Scientist: The target, a STAS/SEC14 domain-containing protein from Hyphomicrobiales, poses a mixed chemical problem. Acidic side chains sit beside greasy ones and an exposed strand edge, so a nanobody must cover carbon without stranding polar groups.

Target: MFEIVSTFGDNILAFRHRGPVTDSEFVAIADMVADLPRRGDVLLLLDWVGIKDWAFSAPGGDALLAWRRAAKTIRRIAIVHDPRLNRPAAWLGAVMRQEGVIVRSWRPQHAALAATWLQTDVS

Starting nanobody: QLQLVESGGGLVQAGGSLRLSCTASGSRRQHGWFRQGPGKEREFVAYIASPNSPYYYADSVKGRFTISRDNAKNTLYLQMNSLKSEDTAVYYCAAREHGMKIWPVWGKGTRVTVSS

Modelled complex:
């Protein structure tokens, strides 16, 4: 499951996962971001620290299309994760960079630095 | 100017049903339901994606909750069946970003209390 968190302020859209994650939830977040009316302005934080289980498969067409649409609204994305999630983080990072999004992965102990980094170019 | 008004919450026994409604003024499109328990963040419940209207549900509500939209009434619904005490929360409707903020626009919420 996931939640929207407001702890980083109004300028950052943050999704926090807890427990098991499905590919459907991963696509749902992309569609929520793509539905925002602001193109190229979104600062996105994905907090994957609480993920217990994610059977991430090879990217399906639905996930790729959804995240390419979402990329049009995103300026920067921070992915906070441990090494168990390197593969899905690398996949998402590649998709986002191909669309011109600035992407950085962060270890769990650096989540506050990730939030600061997201805001350094937004003034 | 634009307002989201949730309604249909209340007290219900476990196993019961409620239907939540979210009416918006203007051209705003409502697209999701979230809920907040005491001392918790808002968690995802259900969402309708705009281009193709796929439905997404949190695993905890799949098979029990159904999201739907009546475009003629500009109203988003959440049908909640087989309610459990863990469904007790304030339920929020979410719409597309309006104005300068990047967060979804939220309604004021409607309280659902499920007694055992």
């Amino acid at each position: 499951m996931f939640e929207i968190v407001s702890t980083f302020g109004d300028n950052i859209l943050a999704f926090r996962h807890r427990g098991p994650v499905t590919d459907s939830e991963f696509v749902a977040i992309a569609d929520m971001v793509a539905d925002l009316p602001r193109r190229g302005d979104v600062l996105l934080l994905l907090d994957w620290v609480g993920i217990k289980d994610w059977a991430f498969s090879a990217p399906g067409g639905d996930a790729l299309l959804a995240w390419r649409r979402a990329a049009k609204t995103i300026r920067r994305i921070a992915i906070v994760h441990d090494p168990r999630l390197n593969r899905p983080a690398a996949w998402l990072g590649a998709v986002m960079r191909q669309e011109g999004v600035i992407v950085r992965s962060w270890r769990p102990q650096h989540a506050a630095l990730a939030a600061t980094w997201l805001q350094t170019d937004v003034s | 100017q634009l307002q989201l008004v949730e309604s249909g919450g209340g007290l219900v026994q476990a196993g019961g049903s409620l239907r939540l409604s979210c009416t918006a003024s203007g051209s705003r499109r409502q697209h999701g339901w979230f809920r907040q328990g005491p001392g918790k963040e808002r968690e995802f419940v259900a969402y309708i994606a705009s281009p193709n209207s796929p439905y997404y549900y949190a695993d905890s509500v799949k098979g029990r909750f159904t999201i739907s939209r009546d475009n003629a009434k500009n109203t988003l619904y959440l049908q909640m069946n087989s309610l459990k005490s863990e469904d007790t929360a304030v339920y929020y409707c979410a719409a597309r970003e309006h104005g300068m903020k990047i967060w979804p626009v939220w309604g004021k919420g409607t309280r659902v209390t499920v007694s055992s």

Numbering runs sequentially along each chain, without an antibody scheme. How do they meet?

Colleague: Every structure and outcome here is a computed prediction, with no laboratory measurement behind it. Binder R42 and F44 pair with the backbone of target I4 and F2. Binder Y47, A49 and Y56 face the target helix carrying D31 and D35, while the long CDR3 loop reaches target N11 and R38.

Scientist: What happens to binding if we go with A49S?

Colleague: Predicted binding improves greatly, and this mutant becomes the working design. Alanine rests against target D31, whereas serine hydrogen-bonds to target D35. A small hydroxyl probably suits this acidic helix by offering a donor with little added bulk.

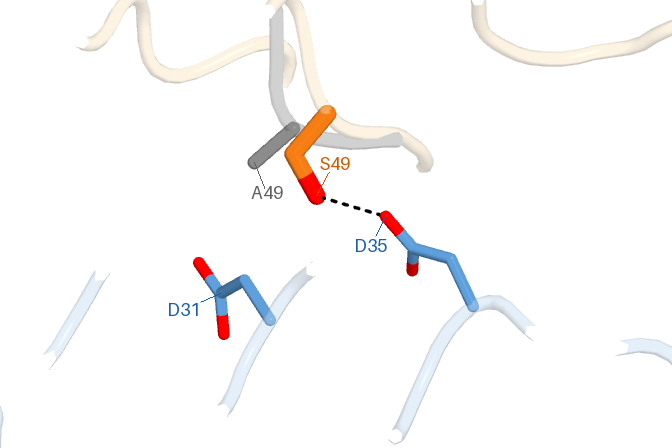
A49S beside target D31 and D35, with the old side chain gray, the new one orange and target residues blue. Each close-up shows one of several predicted models, with close polar atoms joined by dashes; the description keeps to bonds found in a majority of the models.

Scientist: Should E97W with I102Y be considered a gain-of-binding mutant?

Colleague: No, it is predicted to lose binding, so neither mutation stays. In CDR3, position 97 only grazes target P37 either way. Y102 keeps isoleucine's contact with target N11, adds I12, D41 and V42, and hydrogen-bonds to the D41 backbone. Binder W103 meanwhile trades target L36 for V5 and S6. That shift may be costly, but the contacts give no clear explanation.

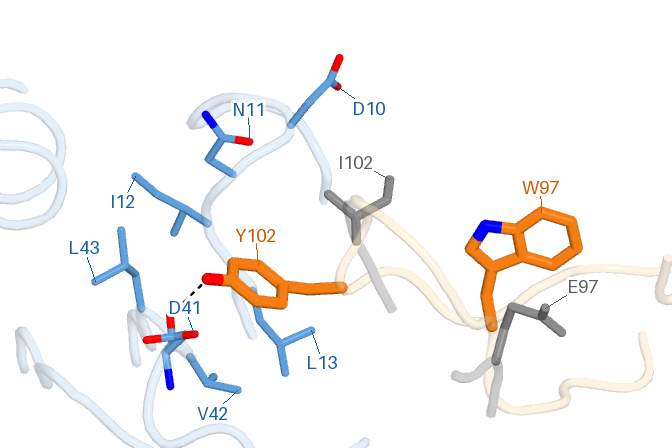
I102Y and E97W, with target residues including N11, I12, D41 and V42.

Scientist: Would K101W with P104R be a step forward or backward?

Colleague: A long step backward in the prediction, and both are dropped. Beforehand, binder K101 makes a backbone hydrogen bond with target R38, and P104 lies against target I4. The mutant cannot be placed reliably, so its contacts are unknown. A charge beside greasy I4 could be unfavorable, but the tryptophan may matter too.

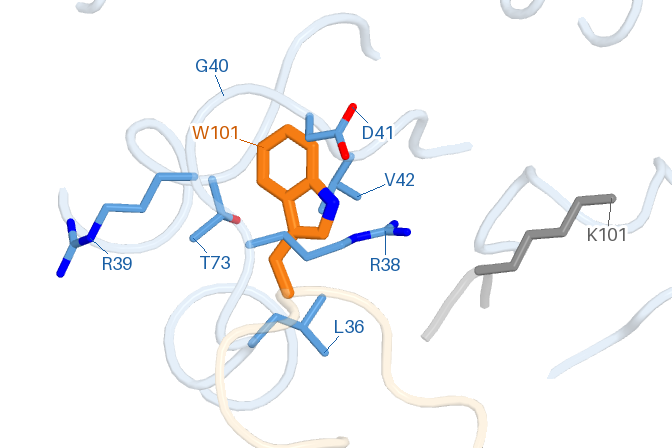
K101W laid onto the earlier design's pose, near target L36, R38 and V42.

Scientist: Is Y47H with E97Q good or bad news for binding?

Colleague: Bad news, as modelled, and the working design stands. Binder Y47 touches target M32 and hydrogen-bonds to D35; histidine keeps M32 but bonds to D31 instead. Binder S49 also loses its D35 bond, and binder E41 leaves target V5. Position 97 still skims target P37. Losing both bonds to D35 is a plausible cause, though the mutations aren't separated.

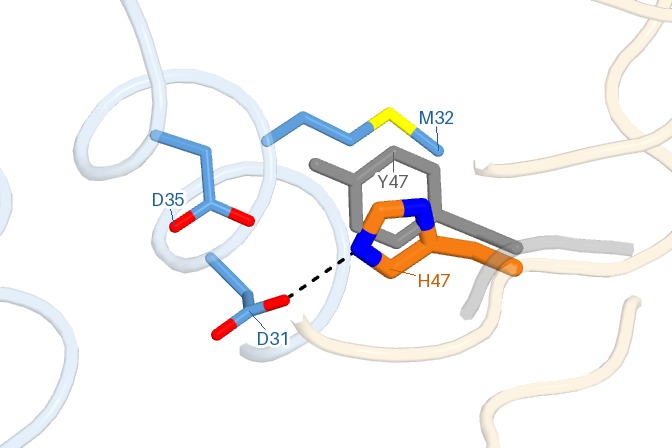
Y47H with target D31, M32 and D35.

Scientist: In the model, do H98P and K101P tighten or loosen the complex?

Colleague: They loosen it and are discarded. Position 98 has no consistent partner before or after. At 101, the backbone bond to target R38 gives way to glancing contact with L36 and V42. Proline lacks a backbone NH and restricts the chain, so two may distort CDR3.

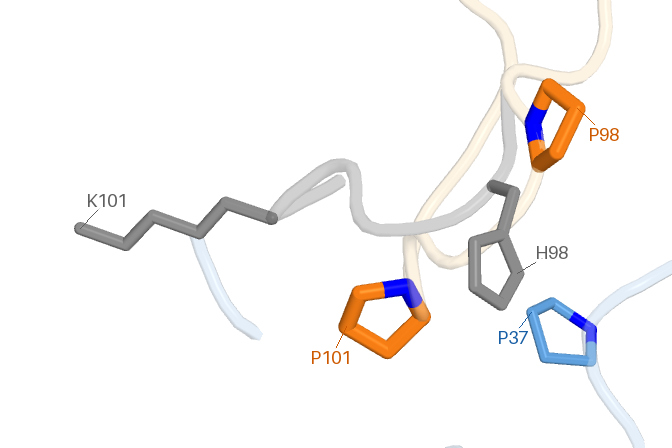
K101P and H98P near target P37, with the old binder laid onto the new pose.

Scientist: What happens with Q30P and P104F?

Colleague: Expected binding improves sharply, and both join the working design. Position 30 gives up its contact with target D35. Where P104 meets only target I4, phenylalanine spans I4, L13 and L36. Binder R96 gains a salt bridge to target D35 and contact with L36, and binder W103 reaches target N11. Filling a hydrophobic patch is an attractive explanation, but P30 may share the credit.

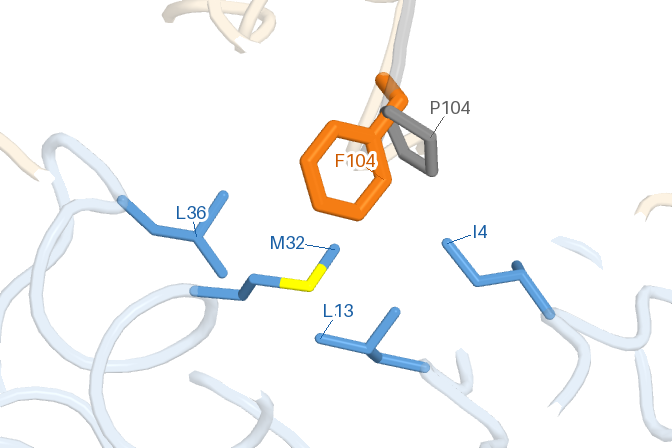
P104F with target I4, L13, M32 and L36.

Scientist: Does Y56W with R96K count as a gain of binding?

Colleague: No, it is a large predicted loss and isn't kept. Tryptophan retains tyrosine's contacts with target V27, A28 and D31, including the hydrogen bond, and adds S24. Lysine keeps arginine's bond to the target D35 backbone but loses the salt bridge and P37 contact. Binder F104 also leaves target L36. Either mutation could be disturbing the fit.

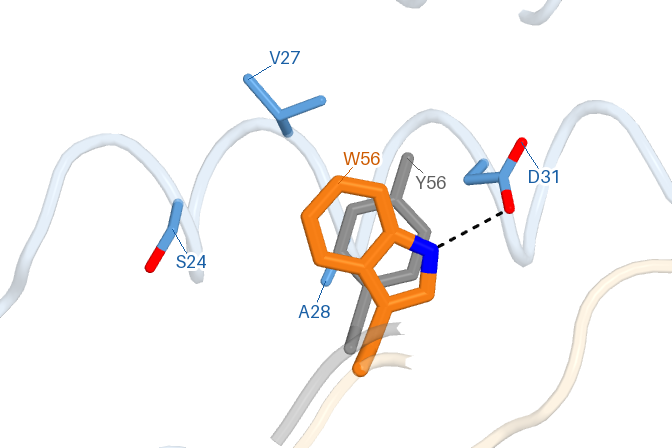
Y56W with target S24, V27, A28 and D31.

Scientist: Which way do Y56L and F104L move this binder?

Colleague: Far backward, by the prediction, so both aromatics stay. Binder Y56 covers target V27 and A28 and bonds to D31, while F104 covers the I4, L13 and L36 patch. No dependable arrangement emerges for the mutant. Leucine is shorter and its side chain cannot hydrogen-bond, so greasiness alone may be insufficient at one or both positions.

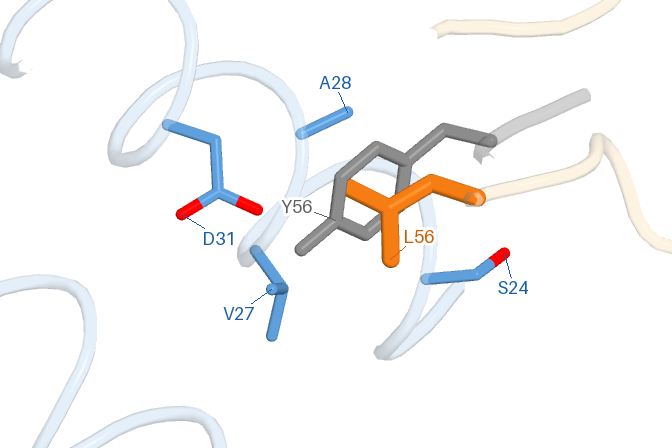
Y56L with target S24, V27, A28 and D31.

Scientist: What is the news for S50L with F104M?

Colleague: Very bad for modelled binding, and neither is retained. Position 50 loses its backbone bond to target D35. Methionine only brushes target I4, giving up phenylalanine's hold on L13 and L36. Binder Y47 gains target D31, while W103 loses target I12. A flexible chain may fill the patch less well than a ring, though the lost bond could also count.

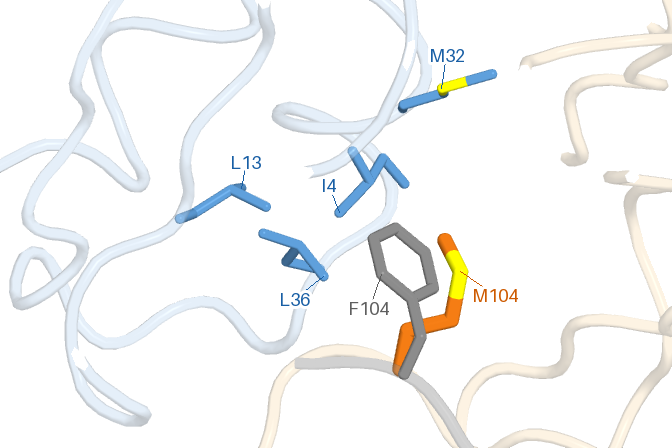
F104M with target I4, L13, M32 and L36.

Scientist: Do S49R and H98D tighten or loosen the modelled complex?

Colleague: They loosen it considerably and are left out. Binder S49 now hydrogen-bonds to both target D35 and R69. Arginine forms a salt bridge with D35 but brings its positive charge close to R69, which probably offsets the attraction. Position 98 also swaps packing against target P37 for a faint touch on R39, and binder W103 loses target I12.

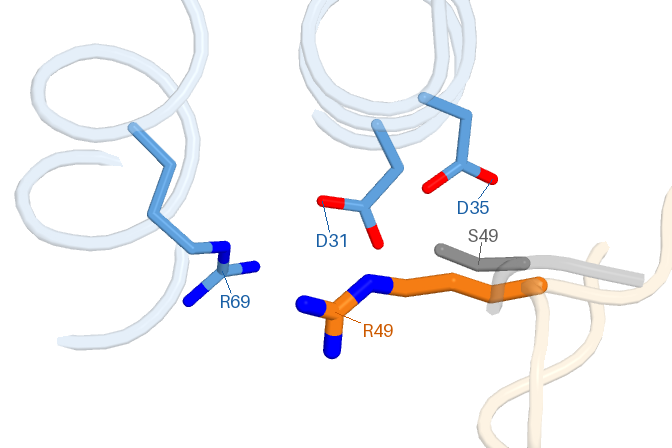
S49R with target D31, D35 and R69.

Scientist: What happens if we go with P51E and E97I?

Colleague: Predicted binding gets much weaker, so the working design is unchanged. Binder P51 scarcely reaches target R69, and glutamate finds no steady partner; position 97 stays marginal near target P37. A hydrogen bond to target D35 is lost at binder S49 and gained at S50, and W103 loses target I12. The mutated residues' own contacts don't explain so large a loss.

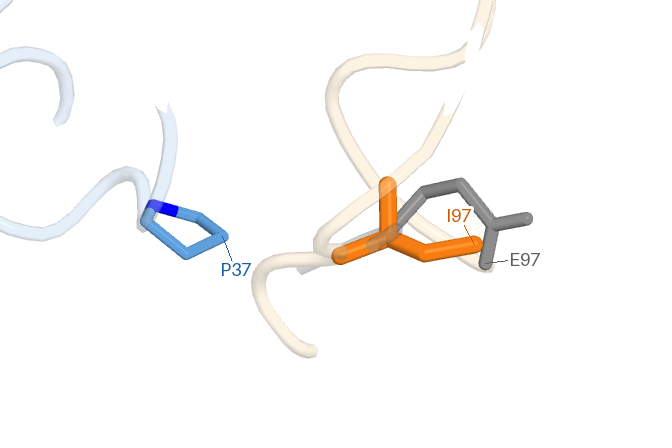
E97I with target P37.

Scientist: Should Y47R with S50T be considered a gain-of-binding mutant?

Colleague: No, computed binding falls steeply, and it is set aside. Binder Y47 and the S50 backbone both bond to target D35, with the ring against M32. The mutant has no trustworthy placement to compare. Arginine might seem a natural partner for an acidic helix, but its charge apparently cannot make up for what this pair disturbs.

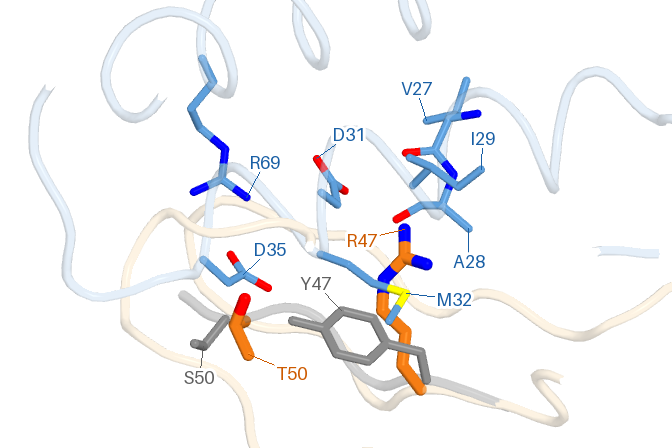
Y47R and S50T laid onto the earlier design's pose, near target D31, M32, D35 and R69.

Scientist: Would Y47F with Y56Q be a step forward or backward?

Colleague: A large predicted step backward, so both tyrosines remain. Phenylalanine lacks the hydroxyl that bonds to target D35, and glutamine lacks the ring that covers target V27 and A28. Either loss could matter, but the mutant's position on the target is too uncertain to say.

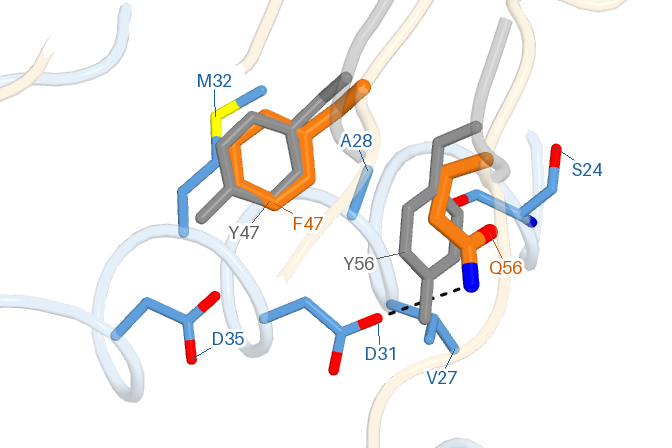
Y56Q and Y47F, with target residues including V27, A28, D31, M32 and D35.

Scientist: Is R96N good or bad news?

Colleague: Neither; predicted binding is about the same, and R96 stays. Asparagine preserves the hydrogen bond to the target D35 backbone and contact with L36, while losing the salt bridge and P37 contact. That suggests the salt bridge contributes little overall, perhaps because pairing charges also costs them their surrounding water.

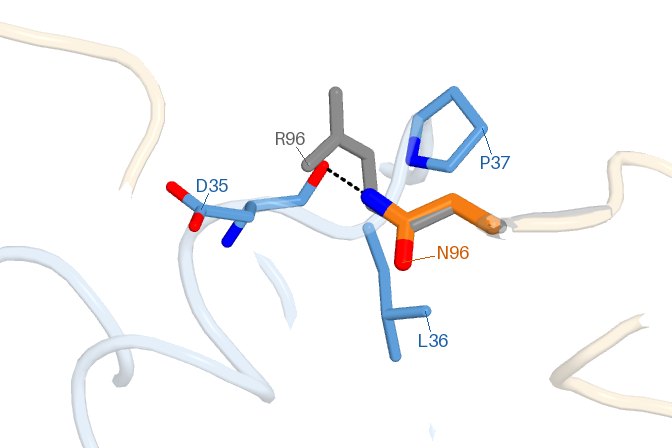
R96N with target D35, L36 and P37.

Scientist: In the model, does Y56F tighten or loosen the complex?

Colleague: It loosens it greatly and is dropped. The ring still lies against target V27, A28 and D31, but its hydrogen bond to D31 disappears. Binder S49 picks up a D31 bond, while binder F34 and F104 lose target M32 and L36, respectively. Only a hydroxyl is removed, so it probably helps seat the whole interface. A D31 bond is no guarantee, however, since the mutant containing Y56W has one too.

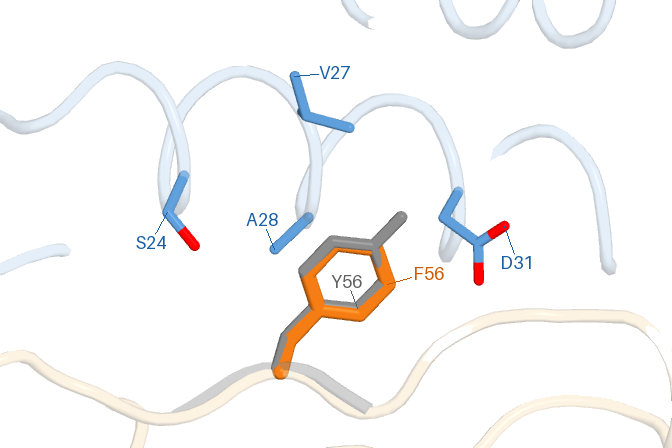
Y56F with target S24, V27, A28 and D31.

Scientist: What happens with S50E and W103Y?

Colleague: Predicted binding improves, and both enter the working design. E50 keeps the backbone bond to target D35 and adds one to R69. Y103 preserves tryptophan's packing against target N11, I12, L13, L36, R38 and V42, and adds hydrogen bonds to the N11 and L43 backbones. Binder I102 also gains target D10. Satisfying polar groups without sacrificing packing probably helps, though neither mutation is isolated.

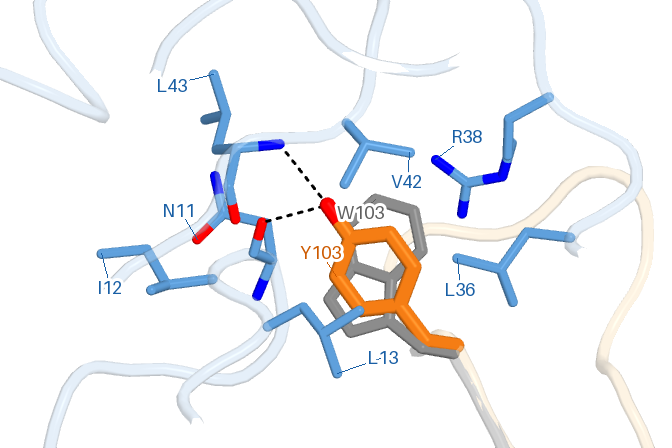
W103Y with target N11, I12, L13, L36, R38, V42 and L43.

Scientist: Which design comes out best overall?

Colleague: The one carrying Q30P, A49S, S50E, W103Y and P104F. Its interface is confidently modelled, and its predicted binding is far better than the starting nanobody's.

Final design: QLQLVESGGGLVQAGGSLRLSCTASGSRRPHGWFRQGPGKEREFVAYISEPNSPYYYADSVKGRFTISRDNAKNTLYLQMNSLKSEDTAVYYCAAREHGMKIYFVWGKGTRVTVSS

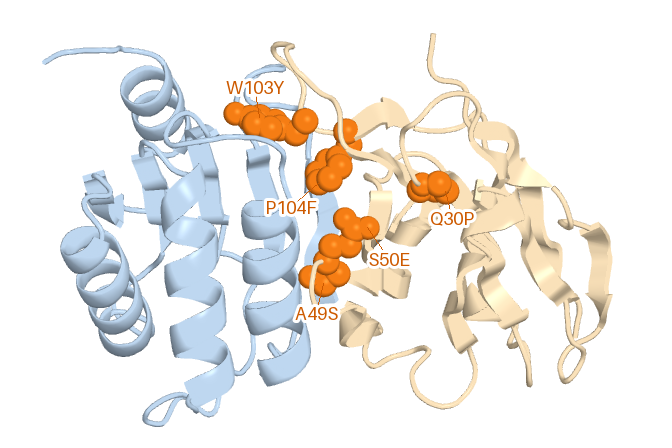
The final complex, with the target pale blue, the binder pale orange and side chains that differ from the start as orange spheres.

Scientist: So what does this target want from a binder?

Colleague: Along its acidic helix, the predictions favor hydroxyls: a small serine at binder position 49 for target D35 and R69, and tyrosine at 56 for target D31. Single mutations support both. Paired mutations suggest keeping binder Y47 against target M32 and D35, phenylalanine at 104 for the I4, L13 and L36 patch, and tyrosine at 103 to combine packing with bonds to the target backbone. P30 and E50 accompany those last two gains and may contribute. The favored design also keeps backbone bonds through binder R42, F44, M100 and K101.

The predictions argue against removing the Y56 hydroxyl and, less certainly, against prolines at 98 and 101, nonaromatic residues at 104, or positive charge beside target R69. Extra contacts alone don't ensure a predicted gain, and the salt bridge from binder R96 appears dispensable.